Designing a nanobody against ribosome-binding factor A

This site on bacterial ribosome-binding factor A posed a mixed chemical problem. Nonpolar side chains, which favor burial, lay beside charged groups and the backbone of a strand, which need polar partners once water is displaced. A binder had to cover the first kind of surface while satisfying the second. All structures here were generated by a model, and every effect on binding was predicted from them rather than measured.

Target sequence: MKRQRLDKIDRLIQRELARIVREDLKDPRLGFVTITRVETTADLNYAKVHVGCIGDRHQAKQSLLALESAKRFLRGELGEAVDLRHTPELQFVEDRSAEKAIAVTHLIDEVVKERPGE

Starting nanobody: EVQLVESGGGLVQAGGFLRLSCELRGSTLGNKPMAWFRQAPGKEREFVAGMSYRASYVEFVKGRFTISRDNAKSTVYLQMSSLKPEDTAIYFCARSDGHVGFVGPEYYDYWGRGTQVTVSS

The two are predicted to dock like this:
Amino acid sequence: MKRQRLDKIDRLIQRELARIVREDLKDPRLGFVTITRVETTADLNYAKVHVGCIGDRHQAKQSLLALESAKRFLRGELGEAVDLRHTPELQFVEDRSAEKAIAVTHLIDEVVKERPGE
Amino acid sequence: EVQLVESGGGLVQAGGFLRLSCELRGSTLGNKPMAWFRQAPGKEREFVAGMSYRASYVEFVKGRFTISRDNAKSTVYLQMSSLKPEDTAIYFCARSDGHVGFVGPEYYDYWGRGTQVTVSS
């Protein structure tokens, strides 16, 4: 699969997974999160989902456990939401660099914006 | 009709403290995400702290800000201490109709008008 097509698939999965997680999961182990990046294999068999987790190490671990326990459900919902020939299996991994980058950026460069959502 | 009403902002010297309040009208708090965002001049609106089943804070306010709630008053609080000039911003309360809180402001369905916090050196 061409890289341009795969990049579009990654962005599509990222957007739709964020919506599905936000709207459909009711797991008290989930804290405040962001999906920072998706890496889908060229054969569409696997998608690595990078998750930034707000909170201490325990809260982050609980958020990842909640996502992992729901991955079969999330894959099913993703398959209904996206028009792909094959819906990849999901693997959730923590993106610790997002939290550190936010802290460093705030302390060093107050005038430069690096925030998601805009 | 769901409304968020912030109060408690003001002018304070560095090292000072403020308590912001956000009253939810037209619904109960429940476990749906409530969050504080802030926006400094020329900057994007950024997540500060949130509460659903539990509290979460960004690293740059950890240990200085505390989010709490009073279910009977349908009110969420942001207790701010050890304030720095860098904390100067308009602080917004936000609520999501979803069940899981996200960091981006695009995931919030209701917003207060904001309350100004100014920290002088």
């Amino acid at each position: 699969m061409k890289r341009q097509r795969l990049d579009k698939i990654d962005r599509l999965i990222q957007r739709e997974l964020a919506r599905i997680v936000r709207e459909d999961l009711k797991d008290p182990r989930l804290g405040f999160v962001t999906i920072t990046r998706v890496e889908t294999t060229a054969d569409l068999n696997y998608a690595k989902v990078h998750v930034g987790c707000i909170g201490d190490r325990h809260q982050a671990k609980q958020s990842l456990l909640a996502l992992e326990s729901a991955k079969r459900f999330l894959r099913g919902e993703l398959g209904e939401a996206v028009d792909l020939r094959h819906t990849p299996e999901l693997q959730f991994v923590e993106d610790r660099s997002a939290e550190k980058a936010i802290a460093v950026t705030h302390l060093i460069d107050e005038v430069v914006k690096e925030r998601p959502g805009e | 009709e769901v409304q968020l009403v912030e109060s408690g902002g003001g002018l304070v010297q560095a090292g000072g403290f403020l308590r912001l309040s956000c009253e939810l009208r037209g619904s109960t708090l429940g476990n749906k995400p409530m969050a504080w965002f802030r926006q400094a001049p020329g900057k994007e609106r950024e997540f500060v702290a949130g509460m659903s089943y539990r509290a979460s804070y960004v690293e740059f306010v950890k240990g200085r800000f505390t989010i709490s709630r009073d279910n009977a008053k349908s009110t969420v609080y942001l207790q701010m201490s050890s304030l720095k000039p860098e904390d100067t911003a308009i602080y917004f309360c936000a609520r999501s109709d979803g069940h899981v809180g996200f960091v981006g402001p695009e995931y919030y369905d209701y917003w207060g008008r904001g309350t100004q916090v100014t920290v002088s050196s």

Numbering runs sequentially along each chain rather than by an antibody scheme. Target residues are always labelled as such, and all others belong to the binder.

In the starting model, the CDR3 loop made backbone hydrogen bonds to target R22 through H99 and V100, and to the strand at target V33 through G101 and V103. F102 lay between the target's helix and strand, while S96 and D109 offered polar partners to target R22. Nearby, P33 of CDR1, framework F47 and S56 of CDR2 rested against target F32. Each mutant was compared with the reference, the best design up to that point.

1. S52->D + G101->H sent computed binding sharply down. S52 in CDR2 had only grazed target F32, whereas G101 had paired with the backbone of target V33. The mutant could not be placed reliably, so its contacts were unknown. A carboxylate beside an aromatic ring and a bulky side chain in place of glycine were both plausible liabilities.

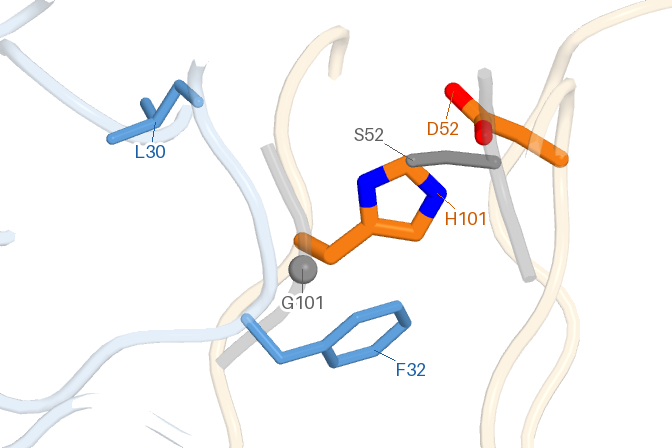
S52->D + G101->H near target L30 and F32, with old side chains in gray, new ones in orange and target residues in blue. These views use one predicted model apiece and draw its polar contacts as dashes; the text follows the consensus of the predictions, so the two can differ.

2. S52->Q + Y107->H increased predicted affinity. The longer glutamine lay against target F32, which serine had scarcely reached. In CDR3, H107 kept the tyrosine's backbone hydrogen bond and packing with target R22 but gave up target A18. Elsewhere, H99 gained target E23, while S56 left target F32 and F102 left target T34. The glutamine contact may have helped, although neither mutation was tested alone. Both were carried into the new reference.

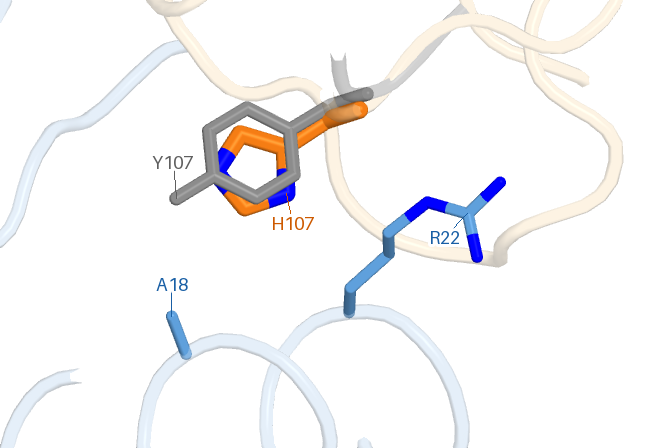
Y107->H beside target A18 and R22.

3. Y53->L + S56->N was predicted to weaken binding greatly. These CDR2 residues had rested on target P28 and I54 respectively, and neither replacement held a lasting contact. The binder shifted: Q52 separated from target F32, V103 stopped packing against target V33, and V103 replaced F60 against target I102. Aromatic rings stack well on proline, so losing the tyrosine may have loosened this edge.

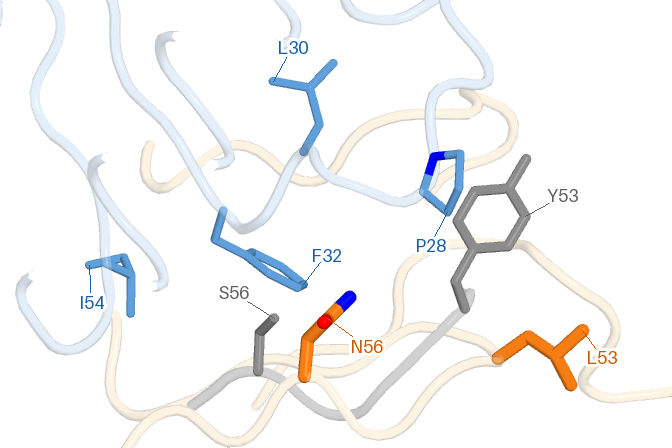
Y53->L + S56->N with target P28, L30, F32 and I54.

4. With H99->I + G101->M, predicted affinity decreased steeply. Both original residues had made backbone hydrogen bonds, to target R22 and V33 respectively, and H99 had also touched target E23 and K26. No dependable complex emerged. Such bonds can in principle survive a side-chain change, but methionine may have needed room that the close approach to the strand did not allow.

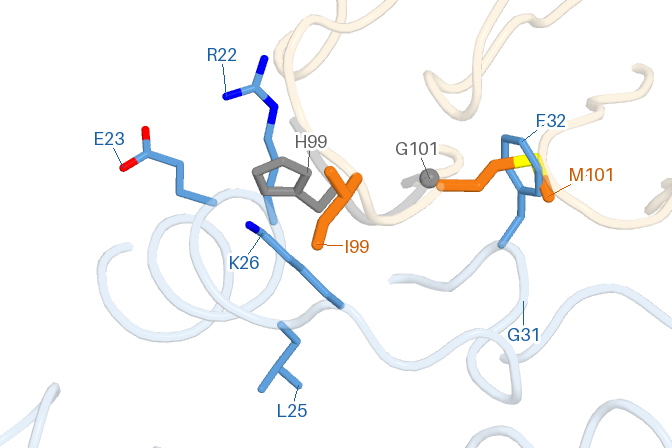
H99->I + G101->M overlaid on the reference pose, near target R22, E23, K26 and F32.

5. Computed binding went far down with Y53->T + G98->Q. Y53 had covered target P28, and G98 in CDR3 had lain at the fringe of target R22. The mutant's placement was too uncertain to interpret. Threonine lacks tyrosine's broad face, and glutamine permits fewer backbone shapes than glycine, so either could have contributed.

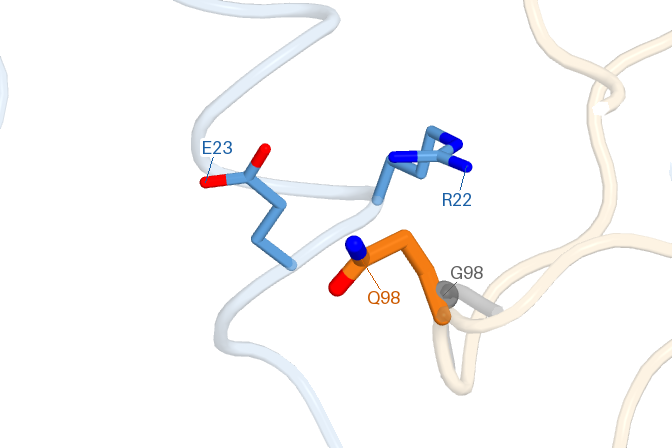
G98->Q superimposed on the reference pose beside target R22 and E23.

6. F102->Y + Y108->H caused a large decrease in predicted affinity. F102 had nestled among target A18, V21, R22 and V33, while Y108, also in CDR3, had only brushed target F32. The model found no convincing arrangement for the mutant. A hydroxyl in the largely nonpolar surroundings of F102 could have been costly to bury, but its effect could not be separated from that of the histidine.

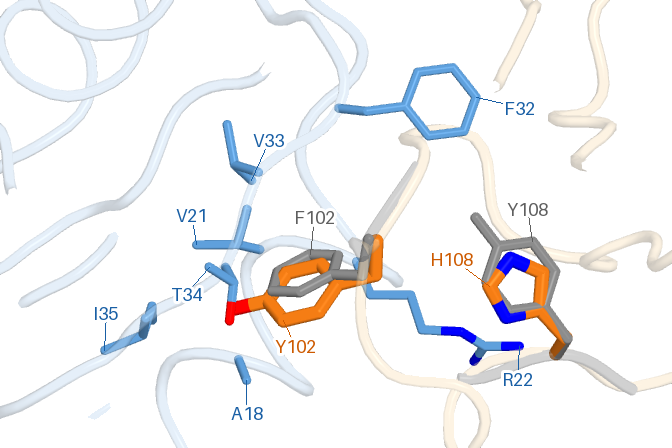
F102->Y + Y108->H overlaid on the reference pose, with target A18, V21, R22, F32 and V33.

7. For G50->I + Y53->I, computed binding fell a long way. G50 in CDR2 had sat just within reach of target F32, and Y53 had supplied the contact with target P28. No trustworthy new contacts could be read. Isoleucine kept position 53 hydrophobic without keeping its flat shape, and at position 50 it may have crowded the residues around target F32.

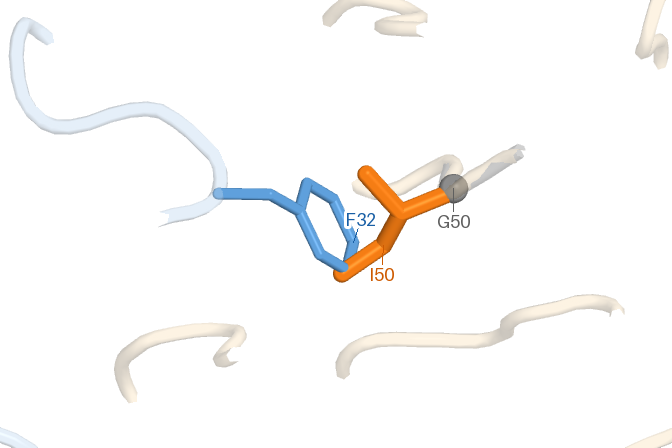
G50->I placed on the reference pose next to target F32.

8. G98->R + G101->N was predicted to weaken binding severely. The glycines had been lightly touching target R22 and bonded to the backbone of target V33, respectively, and the mutant had no well-defined binding mode. Arginine may have been repelled by target R22. Histidine, methionine and asparagine at position 101 had now all accompanied large losses, suggesting a need for glycine, although each came with another mutation.

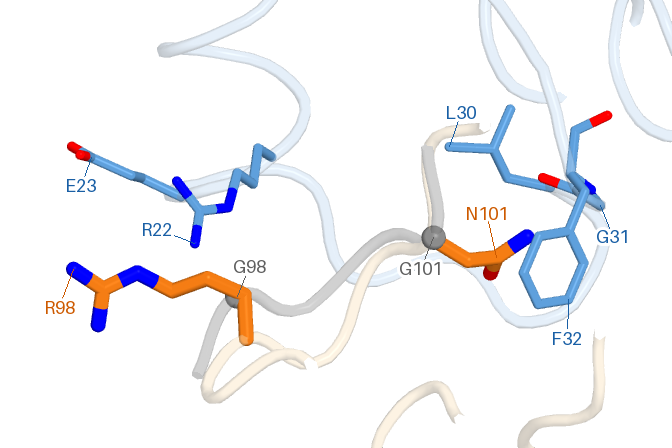
G98->R + G101->N near target R22, E23, L30, G31 and F32.

9. Predicted affinity dropped heavily with G50->R + H107->N. H107 had lain against target R22 and bonded to it through the backbone, but the unreliable model left open whether asparagine could do the same. At position 50, a long charged side chain replaced a glycine at the margin of target F32, so crowding and buried charge were possible costs.

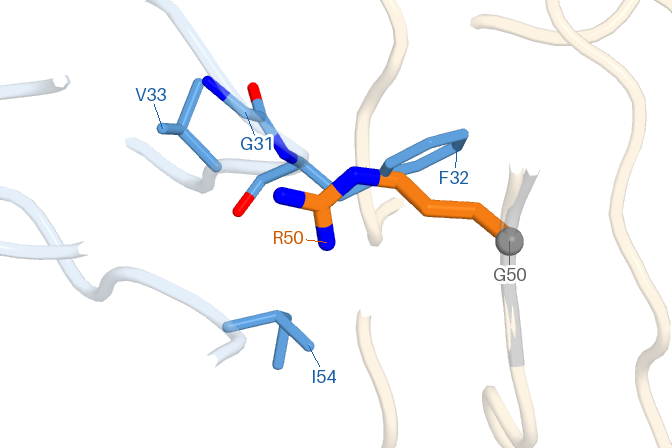
G50->R overlaid on the reference pose among target G31, F32, V33 and I54.

10. M34->V + Q52->R drove computed binding strongly down. Position 34 in CDR1 stayed marginal to target F32. Arginine at position 52 abandoned the glutamine's packing on that ring and instead hydrogen-bonded to the backbone of target K26 and D27, while F60 lost target I102. Hydrogen bonds must compete with water, and these may have been a poor exchange for covering nonpolar surface.

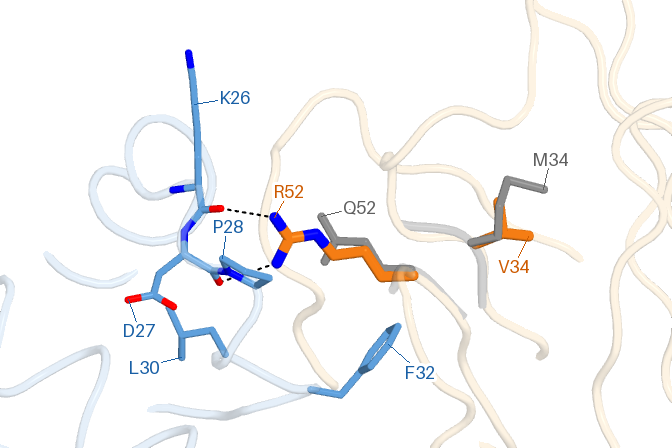
M34->V + Q52->R with target K26, D27, P28, L30 and F32.

11. G50->Y + E59->R greatly decreased predicted affinity. E59 in CDR2 had been close to the similarly charged target E99, so reversing its charge could in principle have helped. However, the mutant had no credible placement. Tyrosine was another large replacement for G50 beside target F32, and crowding there may have masked any electrostatic benefit.

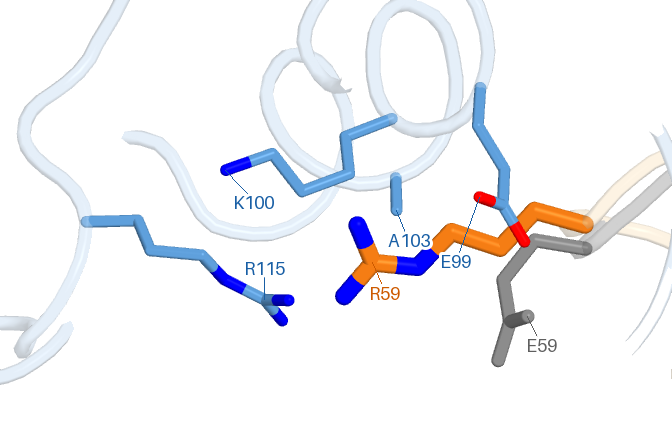
E59->R superimposed on the reference pose near target E99, K100, A103 and R115.

12. M51->W + V100->A was predicted to strengthen binding. Position 51 in CDR2 only skimmed target F32 before and after. Alanine at position 100 kept the backbone bond to target R22 and the packing against target V21, but no longer reached target L25 and L30. F60 also lost target I102, and H99 lost target E23. These contacts did not explain the gain, and neither mutation could be credited alone. Both joined Q52 and H107 in the new reference.

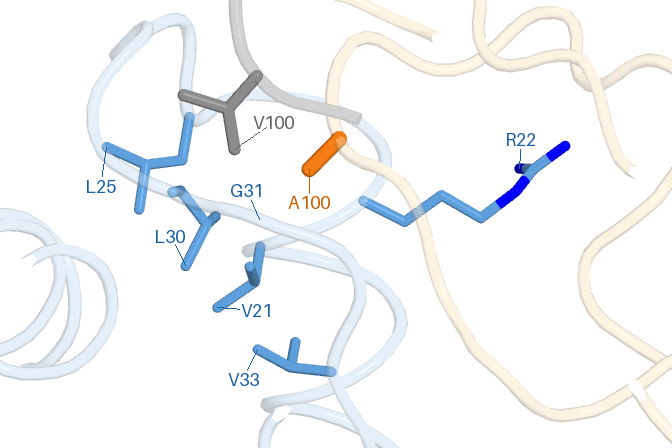
V100->A among target V21, R22, L25 and L30.

13. With A100->T + V103->D, computed binding went down sharply. Threonine retained contact with target V21, reached target L30 and hydrogen-bonded to the backbone of target V21 and L25. V103 had packed against target V33, T34, I54 and T105. Of that packing, aspartate preserved only target I54, although it kept the backbone bond to target V33 and added a hydrogen bond to target T34. Stripping water from a carboxylate at this largely nonpolar spot probably cost more than the new bonds returned.

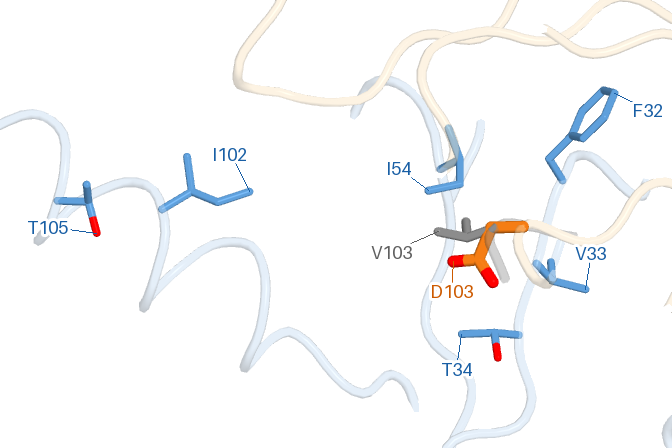
V103->D beside target V33, T34, I54 and T105.

14. G98->S + F102->L decreased predicted affinity. Serine made fuller contact with target R22 than glycine had, but the hydrogen bond from S96 to that arginine disappeared. Leucine kept target A18, R22 and V33 while losing target V21. Gains elsewhere did not compensate: S56 bonded to target Q59, F60 met target I102, and K84 formed a salt bridge with target E110. Disturbance around target V21 and R22 was a possible cause.

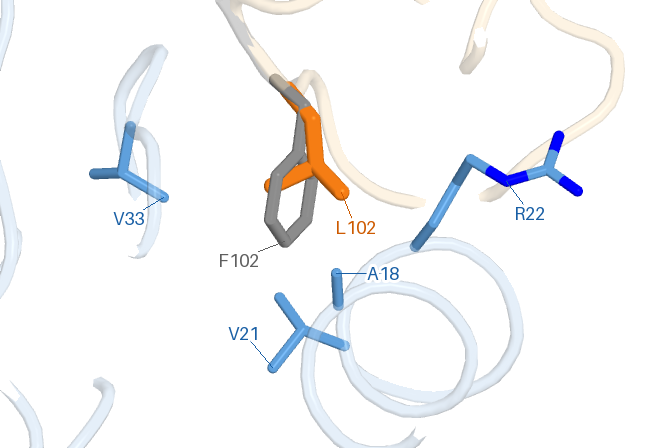
F102->L with target A18, V21, R22 and V33, the reference binder overlaid on the new pose.

15. F102->V + Y108->F left computed binding essentially unchanged. Valine held target V21 and R22 but fell short of target A18 and V33, and position 108 remained peripheral to target F32. S56 gained a hydrogen bond to target Q59, while V103 lost target T34. An aromatic ring at position 102 thus appeared dispensable in this combination. Unlike leucine, valine kept target V21, which may have mattered. The reference was retained.

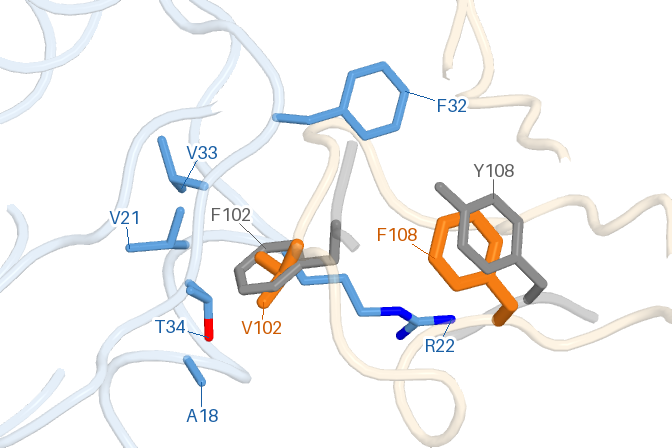
F102->V + Y108->F near target A18, V21, R22, F32 and V33.

16. Y108->V + D109->T was predicted to weaken binding. Neither new residue stayed in contact with the target, so the light touch on target F32 and the salt bridge to target R22 were gone. The binder moved, breaking the bonds from S96 to target R22 and from G101 to target V33, and drawing F102 off target A18. New hydrogen bonds from H107 to target R22 and from S56 to target Q59 did not offset this. The salt bridge may have helped to hold CDR3 in register.

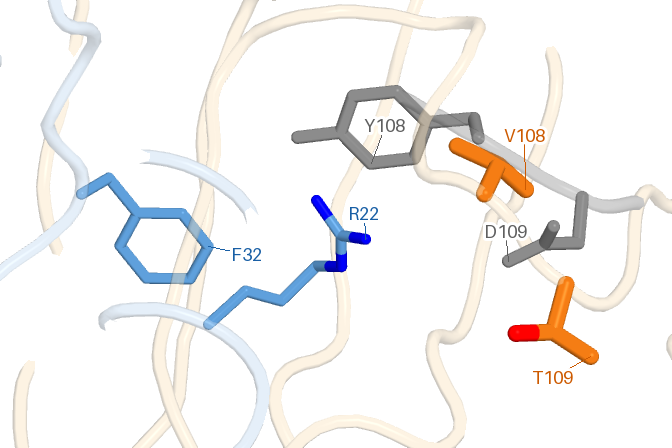
Y108->V + D109->T with target R22 and F32.

17. Computed binding went down with G104->W + E106->N, both in CDR3. Glycine had hardly met target T105, whereas tryptophan hydrogen-bonded to target T34. Asparagine removed a negative charge from the vicinity of target D109 and made no persistent contact. Both changes looked locally favorable, but V103 lost its packing against target V33, hinting that the large indole had disturbed its neighbor.

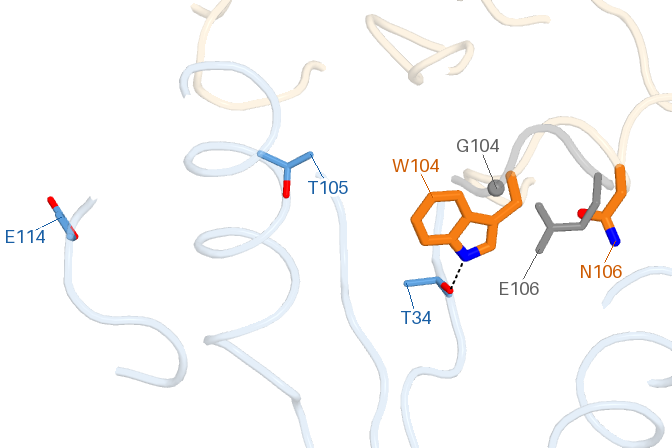
G104->W + E106->N near target T34, T105 and E114.

18. S96->D + G98->P produced a steep decrease in predicted affinity. Aspartate turned the hydrogen bond with target R22 into a salt bridge, proline pressed against target R22 and E23 where glycine had made little contact, and F102 gained target T34. Nothing in these contacts accounted for the loss. Proline may have strained the loop, or the added charge may have been costly beside the binder's own D109.

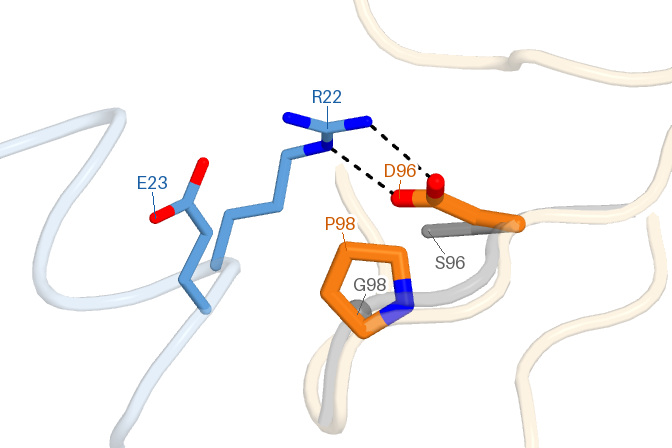
S96->D + G98->P beside target R22 and E23, the reference binder overlaid on the new pose.

19. After H99->V + Y108->F, predicted affinity stayed about level. Valine preserved the backbone bond to target R22 and extended the packing from target K26 to target E23, D24 and L25 as well. F108 only grazed target F32, as tyrosine had, and contact with target T34 passed from V103 to F102. The backbone at position 99 therefore seemed more important than its side chain. Neither mutation was carried forward.

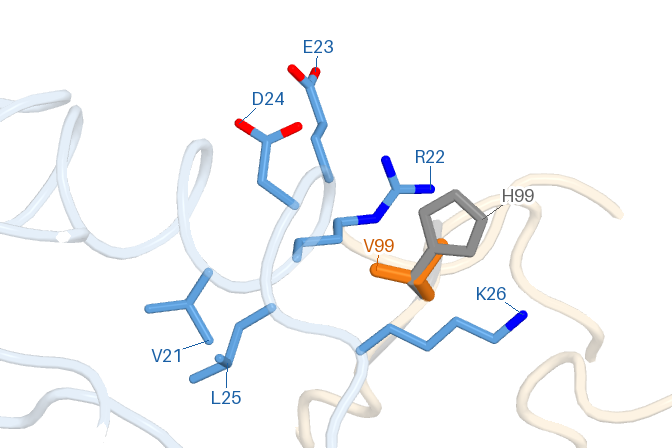
H99->V alongside target R22, E23, D24, L25 and K26.

The best design was mutant 12, which differed from the start by M51->W + S52->Q + V100->A + Y107->H. Its computed binding was far stronger than that of the starting nanobody, and its interface was modelled with confidence.

Final sequence: EVQLVESGGGLVQAGGFLRLSCELRGSTLGNKPMAWFRQAPGKEREFVAGWQYRASYVEFVKGRFTISRDNAKSTVYLQMSSLKPEDTAIYFCARSDGHAGFVGPEHYDYWGRGTQVTVSS

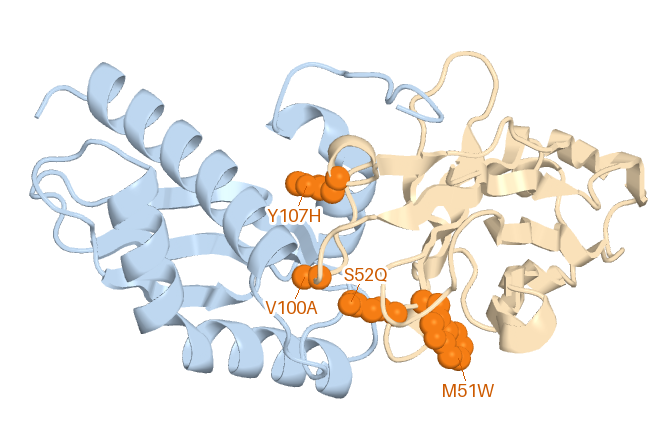
The whole final complex, with the target in pale blue, the binder in pale orange and side chains that differ from the start as orange spheres.

The predictions favored a CDR3 that paired its backbone with target R22 through positions 99 and 100, and with target V33 through G101 and V103. Nonpolar side chains suited this core: alanine at 100, phenylalanine or valine at 102 in contact with target V21, and valine at 103. Position 99 accepted histidine or valine, and position 108 tyrosine or phenylalanine. Around target R22, the preferred arrangement combined a neutral hydrogen bond from S96, packing from H107 and a salt bridge from D109. On the adjoining patch, the models favored P33, F47 and Q52 against target F32, with W51 at its margin, Y53 against target P28, and R54 bonded to that proline's backbone.

Because mutations came in pairs, the cautions for single positions remained inferences. The predictions argued against replacing glycines 50, 98 and 101, adding bulk at 104, placing charge at 52 or 103, and removing the ring at 53 or the binder's acid at 109. They favored close backbone pairing and well-covered nonpolar surface over extra polar bonds gained at their expense.